User: A lone tyrosine sits in a loop at this site on the target, an XRE family transcriptional regulator from Actinomycetota. The binder is a 64-residue minibinder.

Target sequence: MSGSLDTPLVGRSSAQGRSNRVRTTRTALGMTQAELADAVEVTRQTVVAVEAGNYAPSVYLALAIAHRLGRSVEELFGPAGAPSRPDSHPATEVRT

Starting binder: PERYYLVHQRREDDGKWYVYTFFIIDNGPDLPKEAFFLFELRFDSEEEADAAHRRIVELLRAAQ

Here is the predicted structure of the unmutated complex.
């Protein structure tokens, strides 16, 4: 009986577009990041991380997001990934 | 594992510019990365966000 309670909010990404369709789907429904976060009982910053593709949600979070957005998990997170968008600046990595 | 900060800047749906800072643990090509949210800043203009982005990077680099 071991849970994954110590699993951090894990972003799954490579620099090469481990994107998903959460943001585009959410915005098409007129839903804010805060509204989605509240509905799935996570912080807004967790939704930001999921949308940026730097965080791989647990299966339970992915299902909750999919349910709220009226899509399947495959539709949101499947391999068809979104193309890169010019609506953000390139992220900066700073090594420790 | 490789560890680094990720400074991410984006205009959000409220029309504001956000600068997010995450701490990343890269567990290698066969495992997912782990991301920990640290803080965010919000600005009315891209210019202000650009300046904050650069400053956060400078501060993080200086702390190494």
């Amino acid at each position: 009986m071991s849970g994954s309670l110590d699993t951090p909010l894990v972003g799954r990404s490579s620099a090469q577009g481990r994107s998903n369709r959460v943001r585009t789907t959410r915005t098409a429904l007129g839903m804010t990041q805060a509204e989605l976060a509240d509905a799935v009982e996570v912080t807004r910053q967790t939704v930001v991380a999921v949308e940026a593709g730097n965080y791989a949600p647990s299966v339970y979070l992915a299902l909750a997001i999919a349910h709220r957005l009226g899509r399947s998990v495959e539709e949101l997170f499947g391999p068809a990934g979104a193309p890169s968008r010019p609506d953000s600046h390139p992220a900066t990595e700073v090594r420790t | 594992p490789e560890r680094y900060y990720l400074v991410h800047q984006r205009r959000e749906d409220d029309g504001k510019w956000y600068v997010y800072t995450f701490f990343i643990i890269d567990n290698g090509p066969d495992l997912p990365k782990e991301a920990f949210f640290l803080f965010e800043l919000r600005f009315d203009s891209e210019e202000e966000a650009d300046a904050a982005h650069r400053r956060i990077v400078e501060l993080l680099r200086a702390a190494q």

How should I read the comparisons?

Expert: The structures and binding changes all come from computer predictions for each variant, not from measurements. Each design is built from and compared with the reference, meaning the best design so far. That is initially the starting binder, which has no reliable modelled position on the target.

User: Does p.His8Leu give this binder better predicted affinity than the reference has?

Expert: Yes, better predicted affinity. Leu8, in the binder's first strand, rests against the target's Ala52, whereas the histidine version has no settled placement. A nonpolar side chain probably suits alanine's methyl group better than a polar ring does. This design becomes the reference.

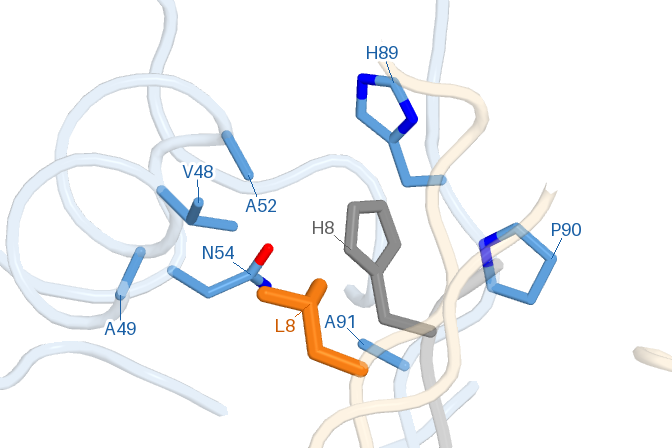
The edit p.His8Leu near the target's Ala52, Asn54 and Ala91, with the old side chain gray, the new one orange and target residues blue. Here and below, any dashes link polar atoms that lie close in one sampled model; only those that persist from model to model count as bonds in the text.

User: So if I introduce p.Glu2Gln, p.Arg10Asn and p.Leu60Phe, does predicted binding go down?

Expert: No, it holds about steady in the prediction. In the first strand, Gln2 gives up glutamate's salt bridge to the target's Arg95. Asn10 removes a positive charge beside the target's Arg23, trading arginine's packing for a hydrogen bond to Ser88. Phe60, in the binder's helix, meets the target's Val94 as leucine does. Gains and losses may cancel, and the reference stays.

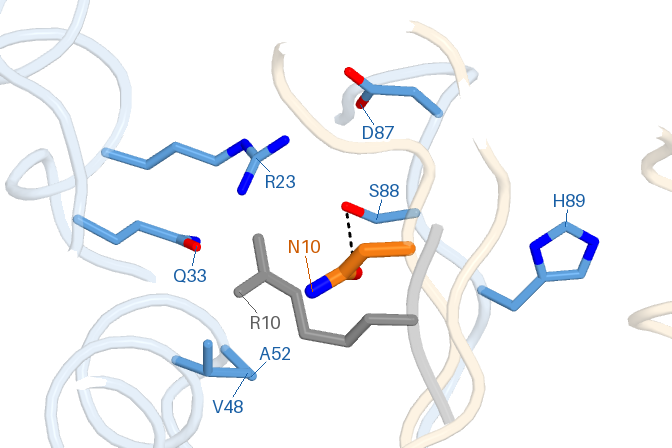
The edit p.Arg10Asn with the target's Arg23, Ser88 and His89.

User: True or false: p.Leu8Val, p.Glu12Thr and p.Phe22Trp would cost the binder some predicted binding.

Expert: True, predicted binding is lost, and the placement becomes uncertain. Valine may fall short of the target's Ala52. Threonine cannot reproduce first-strand Glu12's salt bridge to the target's Arg23. Tryptophan may crowd the target's Gln45 and Ala49, where Phe22 of the second strand lies. Any of these could be responsible, and none is kept.

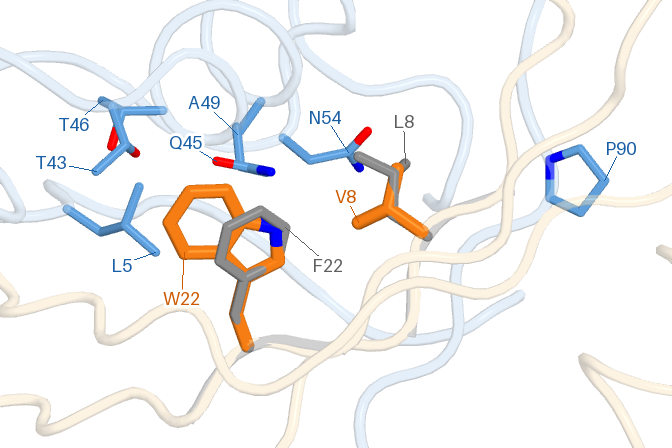
The edits p.Leu8Val and p.Phe22Trp overlaid on the reference pose, near the target's Gln45, Ala49 and Asn54.

User: Does p.Glu12Asp improve on the reference's predicted affinity?

Expert: No, predicted affinity is about equal. Though shorter, Asp12 keeps the salt bridge to the target's Arg23 and the hydrogen bond to Gln33. Neighbouring contacts shift, with the binder's Asp13 losing its own bridge to Arg23. Either acid seems to serve, and the reference keeps glutamate.

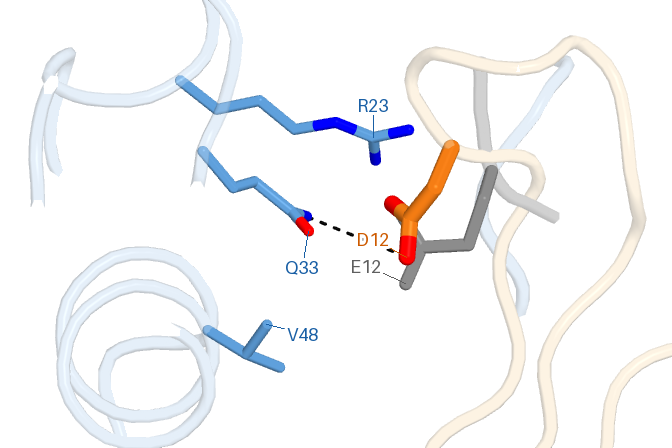
The edit p.Glu12Asp with the target's Arg23 and Gln33.

User: If I introduce p.Phe22Tyr, p.Ala35Leu and p.Glu58Asp, does predicted binding drop?

Expert: No, predicted binding rises sharply. Tyr22 keeps the ring against the target's Gln45 and Ala49 and adds a hydrogen bond to the Gln45 backbone. In the third strand, Leu35 reaches the target's Thr46 and Tyr55, where alanine makes no lasting contact. Helix position 58 stays off the interface with either acid. The new hydrogen bond and nonpolar packing are plausible causes, though neither is tested alone. All three edits enter the reference.

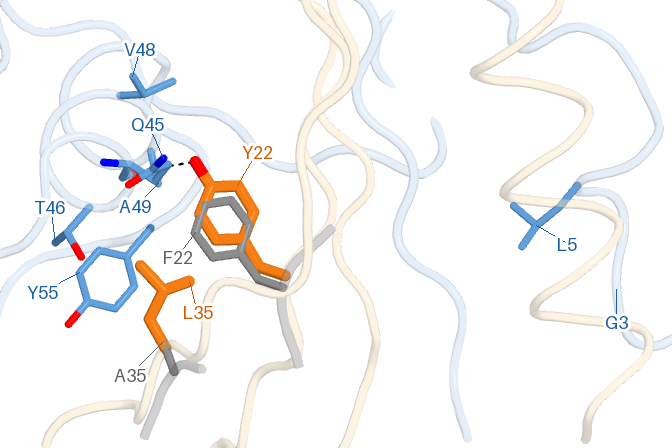
The edits p.Phe22Tyr and p.Ala35Leu with the target's Gln45, Thr46, Ala49 and Tyr55.

User: True or false: p.Leu6Ser, p.Leu35Asn and p.Gln64Ser would weaken predicted binding.

Expert: True, much of the predicted binding is lost. First-strand Ser6 swaps leucine's packing against the target's Asn54 for a hydrogen bond. Asn35 still touches the target's Tyr55 but loses Thr46. At the binder's end, Ser64 stays against the target's Thr96 and adds a hydrogen bond to the Arg95 backbone. The new polar bonds apparently cannot replace the surface the leucines bury. The reference stands.

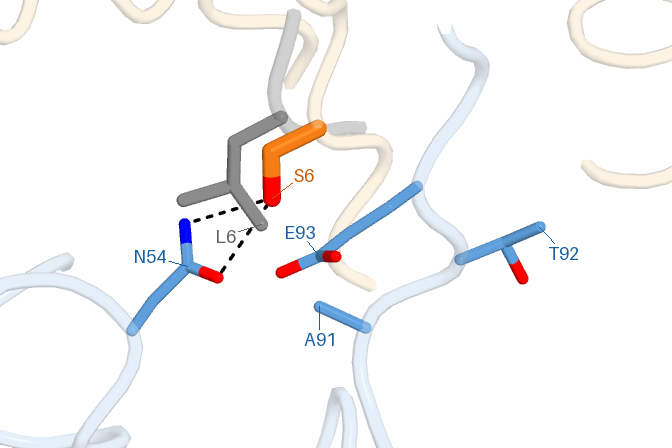
The edit p.Leu6Ser with the target's Asn54 and Glu93.

User: Do p.Arg11Tyr, p.Leu35Phe and p.His53Asp give better predicted affinity?

Expert: No, far poorer predicted affinity, with no dependable pose. In the reference, first-strand Arg11 bonds to the target's Arg23 through its backbone, which tyrosine could in principle also do. Phenylalanine may be too bulky for Leu35's place by the target's Thr46 and Tyr55. Aspartate removes the ring of helix residue His53, which lies against the target's Pro90 and Ala91 and hydrogen-bonds to Thr92. The effects cannot be separated, and all are discarded.

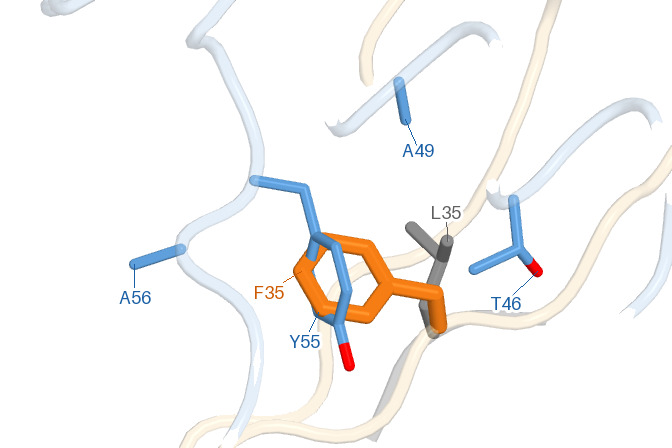
The edit p.Leu35Phe overlaid on the reference pose, beside the target's Thr46 and Tyr55.

User: So if I introduce p.Tyr4Ile, does predicted binding go down?

Expert: Yes, it drops steeply in the prediction, and the binder loses its defined position. Tyr4, in the first strand, lies against the target's Glu93 and Arg95. A broad ring can probably cover those long side chains in a way that compact, branched isoleucine cannot. Tyrosine stays.

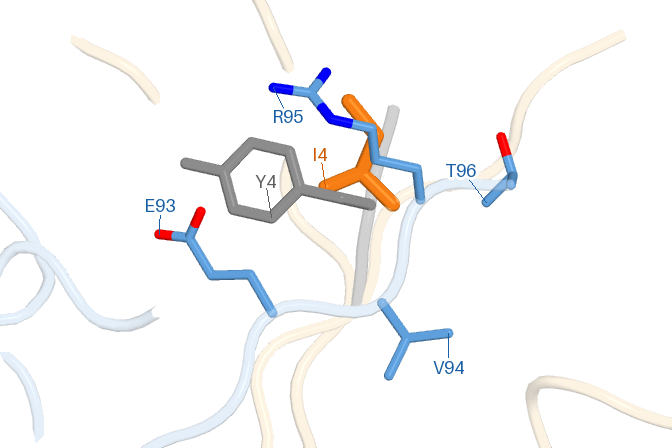
The edit p.Tyr4Ile overlaid on the reference pose, beside the target's Glu93 and Arg95.

User: True or false: p.Val57Ile would cost some predicted binding.

Expert: False; predicted binding is retained at about the same level. Either residue at this position in the binder's helix nestles against the target's Thr92 and Val94. The extra carbon seems to fit without adding anything useful, so the reference keeps valine.

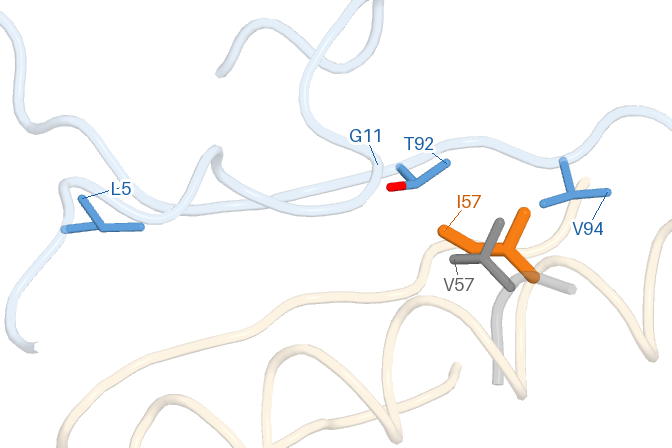
The edit p.Val57Ile with the target's Thr92 and Val94.

User: Do p.Glu2Asp, p.Glu12Met and p.Phe37Leu raise predicted affinity?

Expert: No, predicted affinity is much poorer, and the pose is unresolved. Asp2 shortens the acid that pairs with the target's Arg95, although an earlier design loses that bridge with no net cost. Met12 has no charge for the target's Arg23, and Leu37 removes a third-strand ring from the target's Gln45. The missing charge is a reasonable suspect, but is not isolated here. The reference is unchanged.

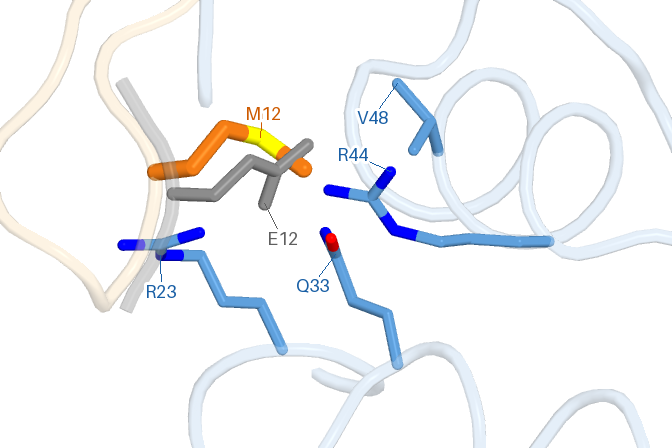
The edit p.Glu12Met with the target's Arg23 and Gln33.

User: If I introduce p.Glu12Ser, p.Lys33Tyr and p.Glu40Thr, does predicted binding fall?

Expert: Yes, predicted binding falls a long way, and no clear pose emerges. The binder gives up the acids that pair with target arginines: Glu12 with Arg23, and third-strand Glu40 with Arg44. Short, neutral side chains cannot form those bridges. Lys33, in a binder loop, only grazes the target's Tyr55, so tyrosine's effect there is unclear. Nothing is carried forward.

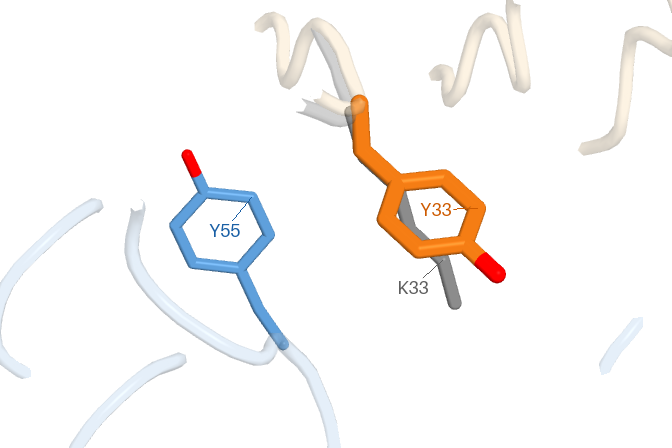
The edit p.Lys33Tyr overlaid on the reference pose, beside the target's Tyr55.

User: True or false: p.Val7Gln would reduce predicted binding.

Expert: True, the predicted loss is large, and the placement is uncertain. Val7 pairs the binder's first strand with the target's Thr92, backbone to backbone. Glutamine has the same backbone atoms, so that contact alone does not explain the result. Valine favors strand geometry and may help hold this edge in shape. It stays.

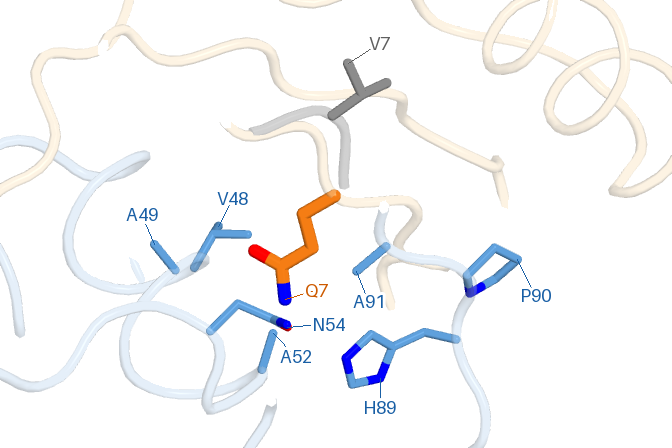
The edit p.Val7Gln overlaid on the reference pose, near the target's His89, Pro90 and Ala91.

User: Do p.Glu40Val, p.Asp58Glu and p.Arg61Ala give better predicted affinity than the reference has?

Expert: No, far poorer predicted affinity, without a trustworthy pose. Valine can make neither Glu40's salt bridge to the target's Arg44 nor its hydrogen bond to Gln45. In the binder's helix, Asp58 has no lasting target contact and Arg61 merely brushes the target's Val94. That points toward position 40, without proving it. The reference holds.

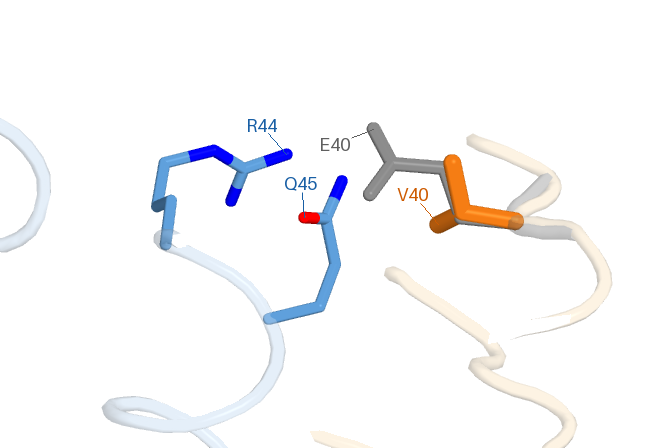
The edit p.Glu40Val overlaid on the reference pose, beside the target's Arg44 and Gln45.

User: So if I introduce p.Glu12Ser alone, does predicted binding go down?

Expert: Yes, predicted binding drops heavily, and the binder has no settled position. Serine lacks the charge for the target's Arg23 and probably the reach for Gln33. This edit alone is enough for a large loss. Since aspartate is tolerated earlier, while the threonine and methionine designs also fall, the negative charge appears to be what matters. Glu12 remains.

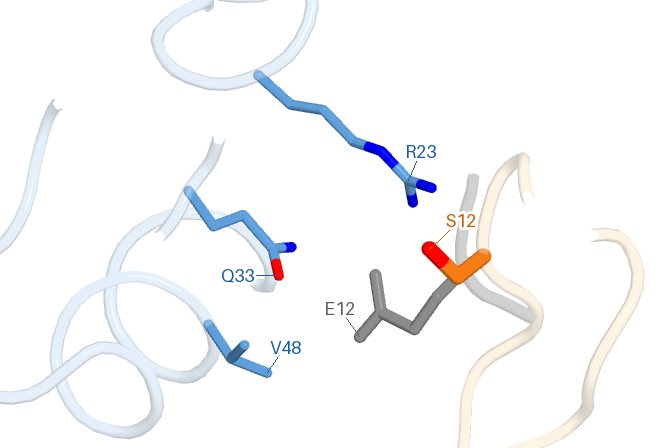
The edit p.Glu12Ser overlaid on the reference pose, beside the target's Arg23 and Gln33.

User: True or false: p.Tyr5Leu, p.Glu47Ala and p.Asp50Ala would cost some predicted binding.

Expert: False; the design gains predicted binding. Like tyrosine, first-strand Leu5 pairs with the backbone of the target's Val94 and leans on Thr96. Helix positions 47 and 50 make no lasting target contact before or after. Elsewhere, the binder's Arg10 and Val57 lose contacts with the target's Val48 and Val94, respectively. The contacts therefore do not explain the gain, though alanine may steady the helix. This design becomes the reference.

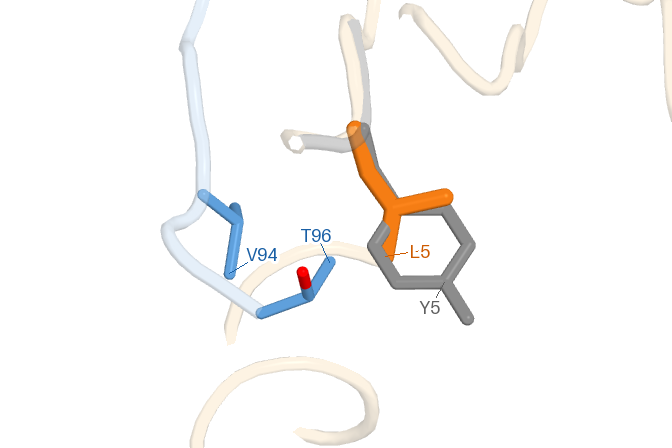
The edit p.Tyr5Leu with the target's Val94 and Thr96.

User: Do p.Phe23Leu, p.Leu31Met and p.Leu59Arg improve predicted affinity?

Expert: No, predicted affinity is far poorer, and the pose is in doubt. Second-strand Phe23 only skims the target's Thr96, while Leu31 in a loop and Leu59 in the helix have no persistent target contact. Direct contacts offer little explanation. A smaller side chain at 23 or a charge at 59 might disturb the binder's own fold. These edits are dropped.

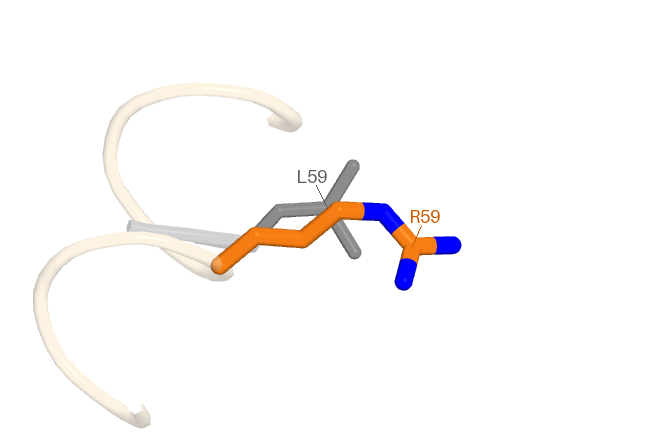
The edit p.Leu59Arg overlaid on the reference pose, with no target residue close enough to be drawn.

User: Which design is best overall, and what does this target want?

Expert: The best carries p.Tyr5Leu, p.His8Leu, p.Phe22Tyr, p.Ala35Leu, p.Glu47Ala, p.Asp50Ala and p.Glu58Asp. It is predicted to bind far better than the start, with a confidently modelled interface.

Final binder: PERYLLVLQRREDDGKWYVYTYFIIDNGPDLPKELFFLFELRFDSEAEAAAAHRRIVDLLRAAQ

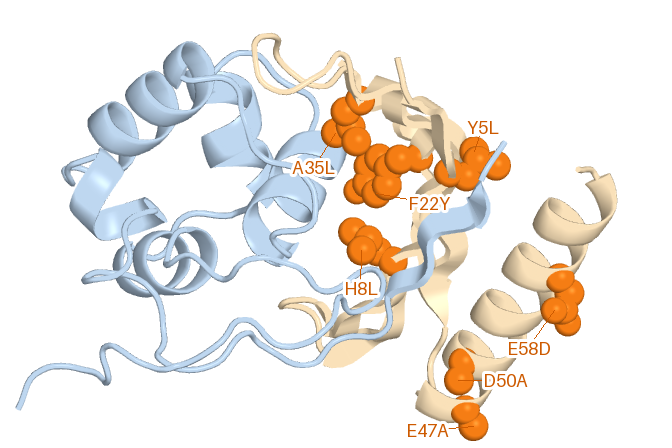
The whole final complex, with the target pale blue, the binder pale orange and side chains that differ from the start as orange spheres.

The predictions favor a binder strand whose positions 5, 7 and 9 pair with the backbone of the target's Val94, Thr92 and Pro90. Along that strand, they favor tyrosine at 4 against the target's Glu93, valine at 7, leucine at 8 near Asn54 and Ala91, and an acid at 12 facing Arg23 and Gln33.

With less certainty, since these positions change only in groups, they favor the binder's Leu6 on the target's Asn54, Tyr22 on Gln45 and Ala49, Leu35 on Thr46 and Tyr55, Glu40 on Arg44, and His53 on Pro90 through Thr92. Binder position 57 accepts valine or isoleucine.

The predictions argue against neutralizing binder position 12, or placing isoleucine at 4 or glutamine at 7. More tentatively, they warn against removing the acid at 40, making the contacting leucines polar, and enlarging the side chains at 22 and 35 beyond tyrosine and leucine.